Designing an antibody Fv against NAD kinase

The target was NAD kinase from Syntrophomonas wolfei, the enzyme that phosphorylates NAD to make NADP. The site spanned loops, helices and strands, mixing glycine-rich backbone with charged and hydrophobic side chains.

Target sequence: MKIILVNNRFKENTEKKAQEIAGQLSALNVEVIIDNGLDEPYAGTVDFIMVLGGDGTMLRAARRYGQRAIPVLGVNMGTVGFLSNIEINELAEYLPLILREEYSLEARMMLEVAVFQQQSLLTRVFCLNELLLRSNSPRMLSFALEISGQKLEPYRGDGLIVSTTTGSTAYSLSAGGPIADPQLDAFIVTPVASHIINKRPLVVSPEREISLHLLEEREAIIGIDGQIKMDFGAENRVLIKRAPHPLLMVNLKAKPFFTSIDRSLQRQ

Starting Fv: VH: EVQLVQSGAEVKKPGASVKVSCKASGYTFTSYAIHWVRQAPGQGLEWIGGINTYTGDTTYRRKFQGRVTMTADTSTSTVYMELSSLRSEDTAVYYCARDEGYYDYLSGTFDYWGQGTLVTVSS VL: DVQVTQSPSSLSASVGDRVTITCRSSQSLVYSEGNTYLSWYLHKPGKAPQLLIYDVSNRFSGVPDRFSGSGSGTDFTLTISSLQPEDFATYYCLQATHFPLTFGQGTKVEIK

The two are predicted to dock like this:
């Protein structure tokens, strides 16, 4: 059995704990690859991914490995987020179940994002939460949104968010988007500080293709999961689709989504 | 308009503690981490640590581990840094700064800064 | 700890001059998905530091076009294409790819 341990580069105790867990697993004849983000993603066959950290560490793991249909377990190293399943001090209790593959999987939709310069593909990335288009200056953007070839009236404002249902509790929520059940597949399109009063958030079928481009020369940024940033100008466009594969999240311990919302909203 | 406003200057004796506040406004407080950076007289900038304002998780530079405590009060949108067992070499201007990273993903890019708080430790 | 060394430590220049400051890291600053967490700050006495450049080359919102960043791996450069009177300050690079976060020692730019 081969496992990837994904951890955070900043938390010294997370690194130390990852080495301890790797040692324990090696004693059980489990081969362990540690991914702290400093090396290229492991390209070989892997049976399981264990994320040691919070939602941000899970987002990186999802972008690196989410299209490979590998089970991913979130292990909380602190306060519980939306994407963790078990606590670090519970790992020894659940490890026999992990090794016997006695767990259920929850599928979470991902986005496929393709950025073009004119007709040329610059990059293709995947994301779990959202794509953010935003202004990189004090000036507003003027931009076009197309949904499956249907051109909407131009947008004017600070930007736009295209999120998954998993991402509905992230930037989209702060910008006025709805909370969505992450078991649903949908795009949530949320304007950011729109100057056009009738531009409401949209919930869109996952079978649609979403296209964005600027209508004026402006400095803009495309953000992916709040972690990857790319310059975006009038010569660029972005195409967004449902990714070919969902993230396969391991469920060992019940984590009621709606109870978690109440706690998160109270912290707002 | 993003603003970070810090508490006023402090004079302390060696062995005491100091608690500096940093009040945030103009953005969703719990969406961004806060870091602390100091500058001793005639020296460069030195990173102390950071706090995730949503989870309360902290990360400290090793030399400050055990002497520094960072906390966040979401009801007032305020972060606190307490430094204990003060020494004369802790005399510095202390800055809070916002990490532009979202959630617990720390980018370590400090887009907005507080005005600074002078802490003087004199024996 | 990753060492970050700036060069020069100080310089004197006239308004209109092109100014170049280098930042060298003891280890590669390339992270996941090509992210390179190297940023540049301007600091004037009695004022808060200000972000100029993030991710090596991206200008922060509101920063004038005369500021640009470049480099890769371990070697990075901040360029001021035409120095202005308000650019008299100390400049710092920061690496955030590796724990702990480390600043360069600073470069003081003085107007002749």
């Amino acid at each position: 059995m081969k496992i990837i341990l994904v951890n955070n580069r900043f938390k010294e105790n997370t690194e130390k704990k990852a080495q301890e867990i790797a040692g324990q697993l090696s004693a059980l004849n489990v081969e362990v690859i540690i991914d702290n983000g400093l090396d290229e993603p492991y390209a070989g066959t892997v049976d399981f991914i264990m994320v040691l950290g919070g939602d941000g560490t899970m987002l990186r793991a999802a972008r690196r490995y989410g299209q490979r249909a590998i089970p991913v377990l979130g292990v909380n190293m602190g306060t519980v987020g939306f994407l963790s399943n078990i606590e670090i001090n519970e790992l020894a209790e659940y490890l026999p179940l992990i090794l016997r593959e006695e767990y259920s999987l929850e599928a979470r939709m991902m986005l496929e994002v393709a950025v073009f310069q004119q007709q040329s593909l610059l990059t293709r990335v995947f994301c779990l939460n959202e794509l953010l288009l935003r202004s990189n200056s004090p000036r507003m953007l003027s931009f076009a949104l197309e949904i499956s070839g249907q051109k909407l009236e131009p947008y004017r404002g600070d930007g736009l968010i295209v999120s998954t249902t998993t991402g509905s509790t992230a930037y989209s929520l702060s910008a006025g988007g709805p909370i969505a059940d992450p078991q649903l597949d949908a795009f949530i399109v949320t304007p950011v500080a729109s100057h056009i009063i009738n531009k409401r958030p949209l919930v869109v079928s996952p079978e649609r293709e979403i296209s964005l481009h600027l209508l004026e020369e402006r400095e803009a940024i495309i953000g992916i999961d709040g972690q990857i940033k790319m310059d975006f100008g009038a010569e660029n466009r972005v195409l967004i689709k449902r990714a070919p594969h969902p993230l396969l999240m391991v469920n060992l311990k019940a984590k009621p989504f709606f109870t978690s919302i109440d706690r998160s909203l109270q912290r707002q | 308009e993003v603003q970070l406003v810090q508490s006023g200057a402090e004079v302390k004796k060696p062995g005491a503690s100091v608690k500096v506040s940093c009040k945030a406004s103009g953005y969703t407080f719990t969406s961004y981490a806060i870091h602390w950076v100091r500058q001793a007289p005639g020296q460069g900038l030195e990173w102390i640590g950071g706090i995730n304002t949503y989870t309360g998780d902290t990360t400290y530079r090793r030399k400050f581990q055990g002497r520094v405590t960072m906390t966040a009060d979401t009801s007032t949108s305020t972060v606190y840094m307490e430094l204990s067992s003060l020494r004369s070499e802790d005399t510095a201007v202390y800055y809070c700064a916002r990490d532009e990273g979202y959630y617990d993903y720390l980018s370590g890019t400090f887009d907005y800064w507080g005005q600074g708080t002078l802490v003087t430790v004199s024996s | 700890d990753v060492q970050v060394t700036q060069s020069p430590s100080s310089l004197s220049a006239s308004v209109g001059d092109r100014v170049t400051i280098t930042c060298r890291s003891s280890q590669s600053l390339v992270y996941s998905e090509g992210n390179t967490y190297l940023s540049w700050y301007l600091h004037k006495p009695g004022k808060a530091p200000q972000l100029l450049i993030y991710d090596v080359s991206n200008r922060f919102s509101g920063v004038p076009d005369r500021f640009s960043g470049s480099g890769s791996g371990t070697d990075f450069t901040l360029t001021i294409s035409s120095l202005q009177p308000e650019d008299f300050a100390t400049y710092y690079c920061l690496q955030a790819t590796h724990f702990p976060l480390t600043f360069g020692q600073g470069t003081k730019v003085e107007i002749k």

All the structures and binding effects that follow were computed, and none was measured. Binder residues carry H: for the heavy chain or L: for the light, target residues have no prefix, and numbering is sequential along each chain.

At the start, CDR-H3 reached G54, A170, Y171 and Q227, CDR-L1 lay against G37, R60 and R63, and CDR-L3 met R9 and F10. This design was the first lead, and each candidate was built on the current lead and compared with it.

1. The first candidate combined H:Y102I in CDR-H3, L:Y31E in CDR-L1 and L:Y54T in the framework, and it came out behind in the prediction. L:Y31 had nestled among R9, N36, G37, L38 and R60, hydrogen-bonding to R60 and the N36 backbone, whereas glutamate only grazed G37 and L38. H:I102 still touched Y171 but lost A170 and the bond to the Y171 backbone. L:54 remained marginal, and the pose shifted. Losing well-seated rings probably hurt, though no mutation was isolated.

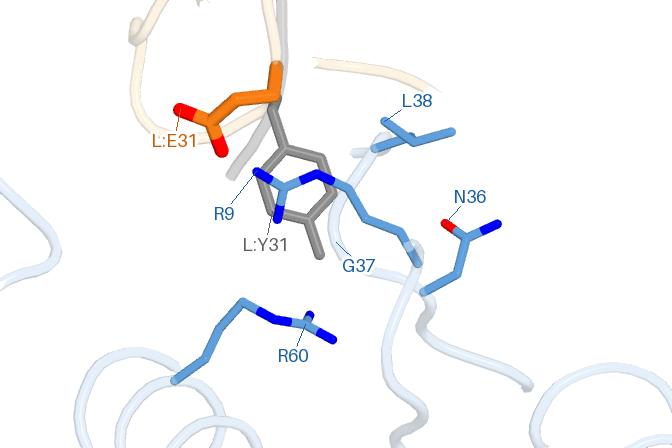
L:Y31E beside R9, N36, G37, L38 and R60, with the old side chain gray, the new one orange and target residues blue. In every panel, a dashed line is a polar contact in that particular model; only those that persist from model to model count as bonds in the text.

2. Next came L:E33Y in CDR-L1 and L:S61F in CDR-L2, and predicted binding was greatly reduced. L:E33 had formed a salt bridge with R63 and rested on I228, while L:S61 had skimmed N136 to P138. The mutant could not be placed reliably, so its contacts were unknown. Either the lost charge pair or the added bulk could have been responsible.

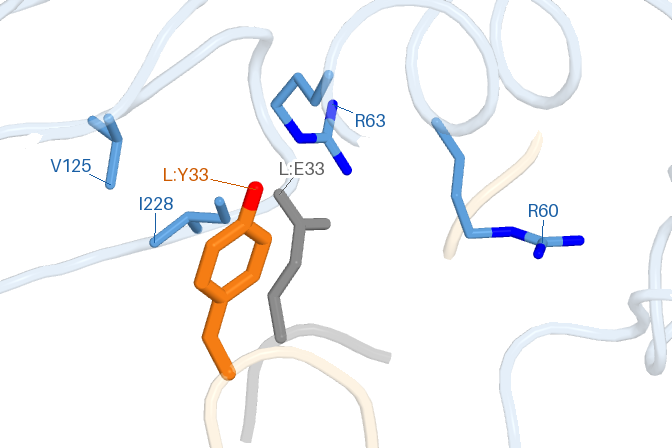
L:E33Y with R60, R63, V125 and I228.

3. With H:S31D in CDR-H1, H:G101S in CDR-H3 and L:N35D in CDR-L1, the candidate came out far ahead in the prediction and became the current lead. The mutated residues explained little. Neither new heavy-chain residue held a steady contact, and L:D35 gave up a hydrogen bond to the Q227 backbone, only brushing I228. However, H:Y102 took over the L59 contact from H:Y103 and gained a hydrogen bond to N129. Perhaps CDR-H3 sat better, or the added negative charge suited an arginine-rich site.

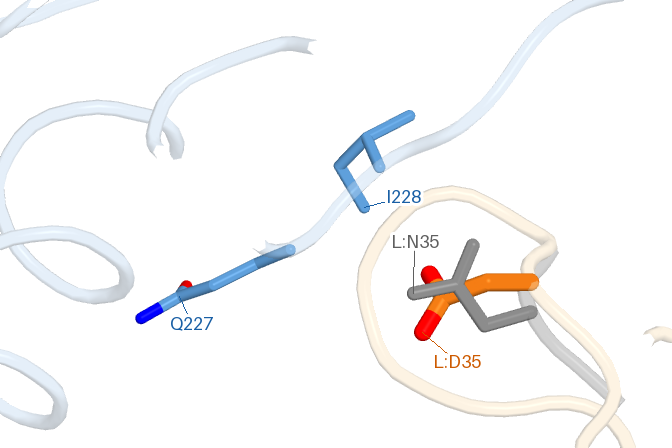
L:N35D near Q227 and I228.

4. The framework mutation L:Y54R, tried alone, sharply reduced predicted binding. Tyrosine had lain lightly against N136, I221 and K229. Arginine hydrogen-bonded to N136 but brought its positive charge near R134, and H:Y102 lost its L59 and N129 contacts. Repulsion and a disturbed CDR-H3 plausibly outweighed the gains, which included a salt bridge from H:D31 to R267.

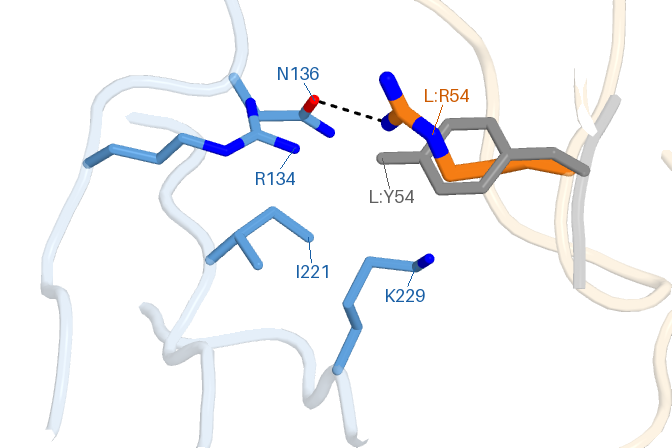
L:Y54R with R134, N136, I221 and K229.

5. Combining H:T59Y in CDR-H2, H:Y105W in CDR-H3 and the reversion L:D35N put the candidate far behind in the prediction. H:Y59 reached F10 and N13, and L:N35 recovered its bond to the Q227 backbone. But H:Y105 had both leaned on Q227 and hydrogen-bonded to its backbone, and the larger tryptophan found no lasting contact. That loss was a likely cause, although the reversion could have contributed.

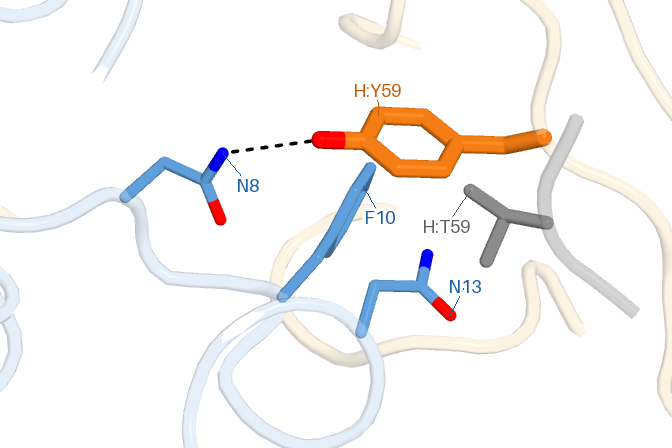
H:T59Y beside N8, F10 and N13.

6. H:T59Y was then paired with H:Y103F in CDR-H3. Predicted binding was improved, and both mutations were carried forward. Where threonine had hardly reached F10, the longer tyrosine lay against F10 and K11. H:F103 kept the contact with D55 and added A170, whose methyl group may suit a ring without a hydroxyl. Either gain in packing could have helped.

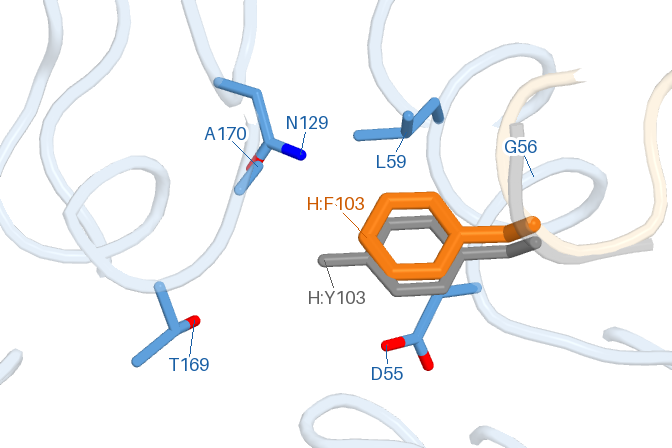
H:Y103F among D55, G56, L59, N129, T169 and A170.

7. Two CDR-L2 mutations, L:N58R and L:F60L, left predicted binding essentially unchanged, so the current lead stayed. Asparagine had scarcely reached D231, whereas arginine formed a salt bridge with it and lay along I221 and K229. Neither residue at L:60 engaged the target steadily. Elsewhere, the salt bridge from H:D57 to K11 disappeared, so gains and losses may have cancelled.

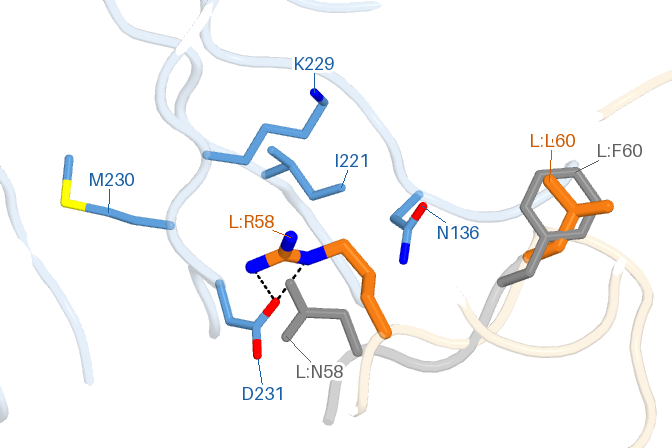
L:N58R and L:F60L with N136, I221, K229, M230 and D231.

8. In CDR-L1, L:V30Y together with L:Y31D came out far behind in the prediction. L:V30 had only brushed L38, but L:Y31 had filled the space between R9, the G37 loop and R60. No trustworthy pose emerged for the mutant. As with glutamate earlier, an acid seemed a poor substitute for this ring despite the nearby arginines, although other mutations were present both times.

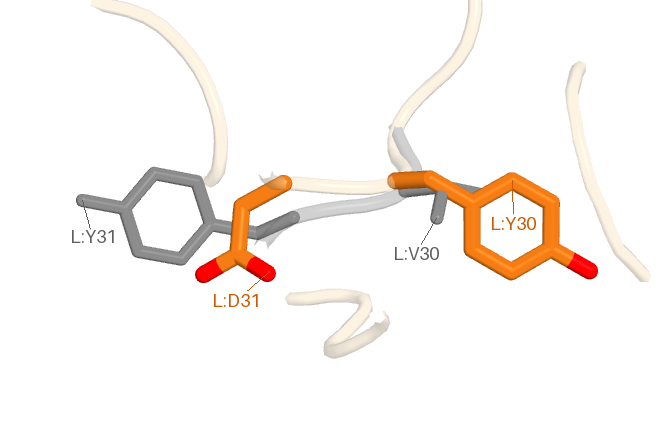
L:Y31D and L:V30Y, with the old binder superimposed on the new pose and no target residues drawn.

9. When L:D35S was paired with L:F60L, predicted binding was about the same, and neither was adopted. In the current lead L:D35 rested on I228, while the smaller serine merely skimmed Q227 and I228. L:L60 again made no stable contact. K229 switched its salt bridge from H:E100 to L:D55. The acid at L:35 therefore appeared dispensable.

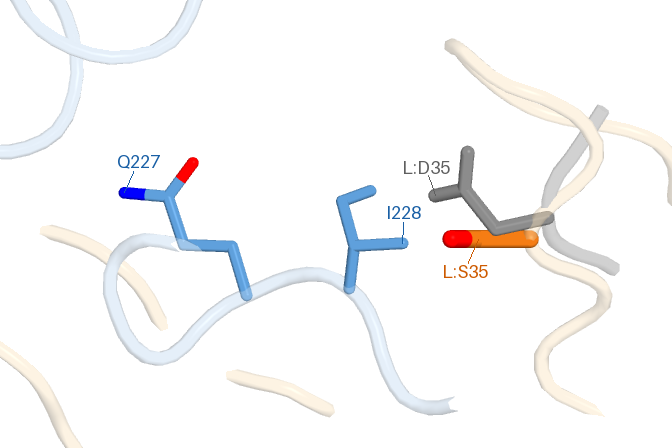
L:D35S next to Q227 and I228.

10. L:N58R alone came out level in the prediction, leaving the current lead in place. Arginine again turned a glancing contact with D231 into a salt bridge, and it also met I221. Meanwhile, the bridges from H:R62 to E12 and from H:E100 to K229 were lost. The new charge pair may simply have offset those losses.

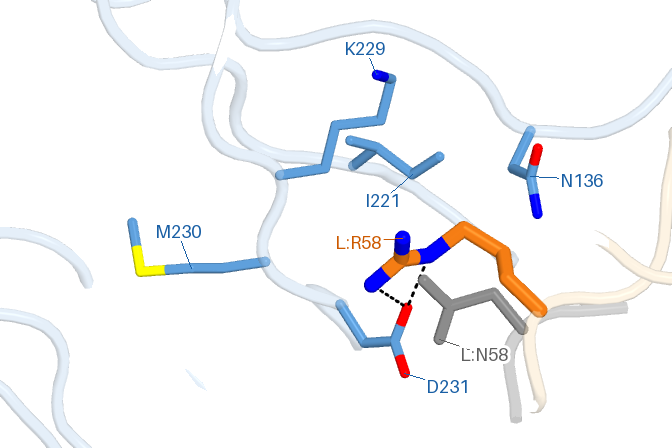
L:N58R beside N136, I221, K229, M230 and D231.

11. This candidate joined H:L106W in CDR-H3 to the reversions H:F103Y and L:D35N, and predicted binding was reduced. Tryptophan stayed against F10, but the hydrogen bond from the H:106 backbone to R9 was gone. H:Y103 lost A170, while L:N35 regained its bond to the Q227 backbone. Larger side chains may have unsettled CDR-H3, but the three effects could not be separated.

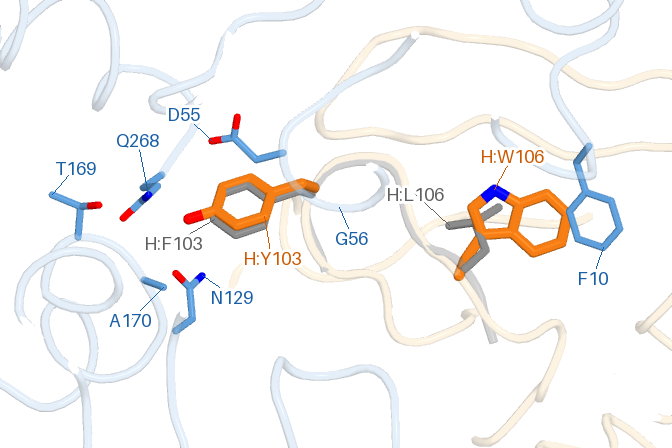
H:F103Y and H:L106W with target residues including F10, D55, N129 and A170.

12. L:D35S and L:N58R together came out slightly ahead in the prediction, and this candidate became the current lead. Serine loosened the contact with I228, and arginine paired with D231, while the neighboring L:R59 lost its salt bridge to E219. Each mutation had already appeared in a neutral candidate, and the contacts did not clearly explain the small joint gain.

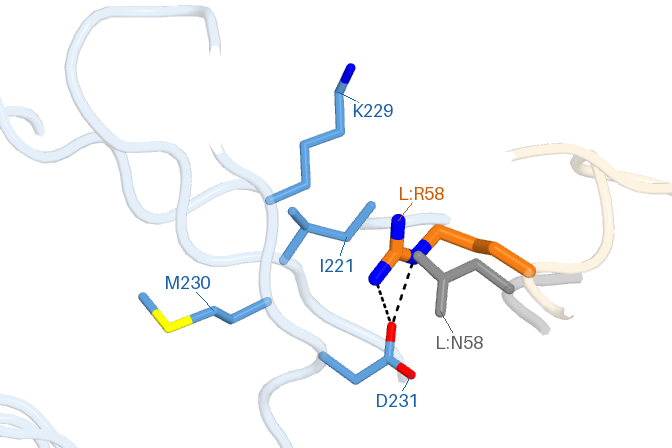
L:N58R with I221, K229, M230 and D231.

13. Predicted binding with H:T30D in CDR-H1, H:Y59F and L:F60L was reduced, so the current lead stood. H:D30 made a salt bridge to R267 where threonine had no regular partner, and L:60 remained uninvolved. H:F59, however, only grazed F10 and K11, whereas tyrosine had sat firmly against F10. The hydroxyl may have helped position the ring, though this was not tested alone.

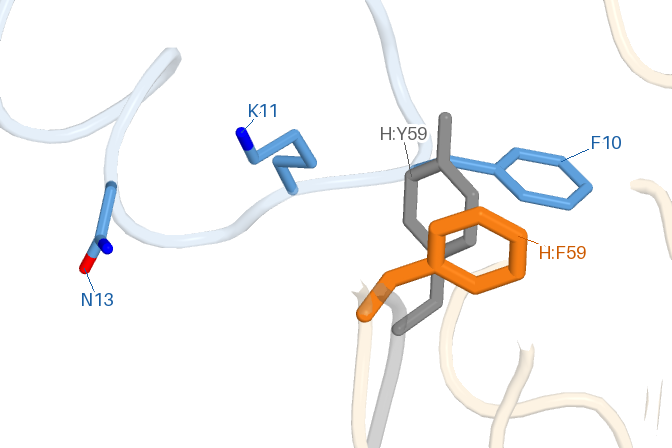
H:Y59F near F10, K11 and N13.

14. The combination of H:F103Y, L:S35H and L:R58N fell behind in the prediction and was not kept. Tyrosine at H:103 once more held D55 without A170, and the shorter asparagine at L:58 gave up the D231 salt bridge. Histidine, like serine, stayed at the fringe of Q227 and I228, also brushing K229. It apparently offered little to replace the lost packing and charge pair.

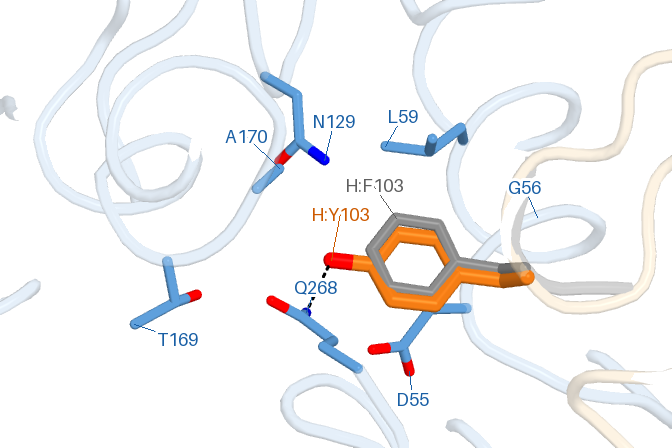
H:F103Y with target residues including D55, L59, N129 and A170.

The best design overall was candidate 12, which came out far ahead of the start in the prediction and had a confidently modelled interface. It carried H:S31D, H:T59Y, H:G101S, H:Y103F, L:N35S and L:N58R.

Final Fv: VH: EVQLVQSGAEVKKPGASVKVSCKASGYTFTDYAIHWVRQAPGQGLEWIGGINTYTGDTYYRRKFQGRVTMTADTSTSTVYMELSSLRSEDTAVYYCARDESYFDYLSGTFDYWGQGTLVTVSS VL: DVQVTQSPSSLSASVGDRVTITCRSSQSLVYSEGSTYLSWYLHKPGKAPQLLIYDVSRRFSGVPDRFSGSGSGTDFTLTISSLQPEDFATYYCLQATHFPLTFGQGTKVEIK

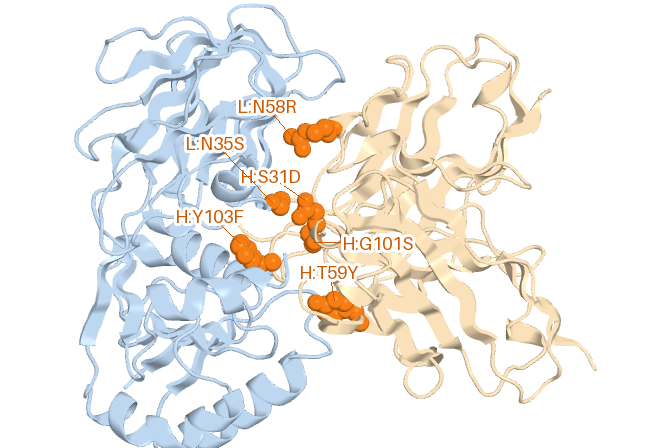
The final complex, with the target pale blue, the binder pale orange and side chains that differ from the start as orange spheres.

So what did this target want from a binder? The predictions favored an interface carried by CDR-H3 and CDR-L1, with tyrosines that supplied both packing and hydrogen bonds. H:Y102 lay against L59, A170 and Y171 while bonding to N129 and E130, H:Y105 held Q227, and L:Y31 sat between R9 and R60. Short polar side chains suited the glycine-bearing loops, with H:D104 bonding to the backbone around G54 and G56, and L:S32 meeting G37 and R64. The acid L:E33 paired with R63, while the hydrophobic H:L106, L:F99 and L:L101 gathered around F10.

More tentatively, because the mutations came in groups, the predictions favored phenylalanine at H:103 and tyrosine at H:59. They also favored keeping H:D31 and H:S101, which arrived with L:N35D in the largest gain. Aspartate or serine served at L:35, and arginine at L:58 gave a slight predicted benefit only alongside that serine.

The clearest thing to avoid was arginine at L:54, next to R134. The predictions also disfavored combinations that put an acid at L:31, removed the acid at L:33, stripped the ring from H:102, or placed tryptophan at H:105 or H:106. Across these candidates, a new salt bridge or hydrogen bond was no guarantee of better predicted binding.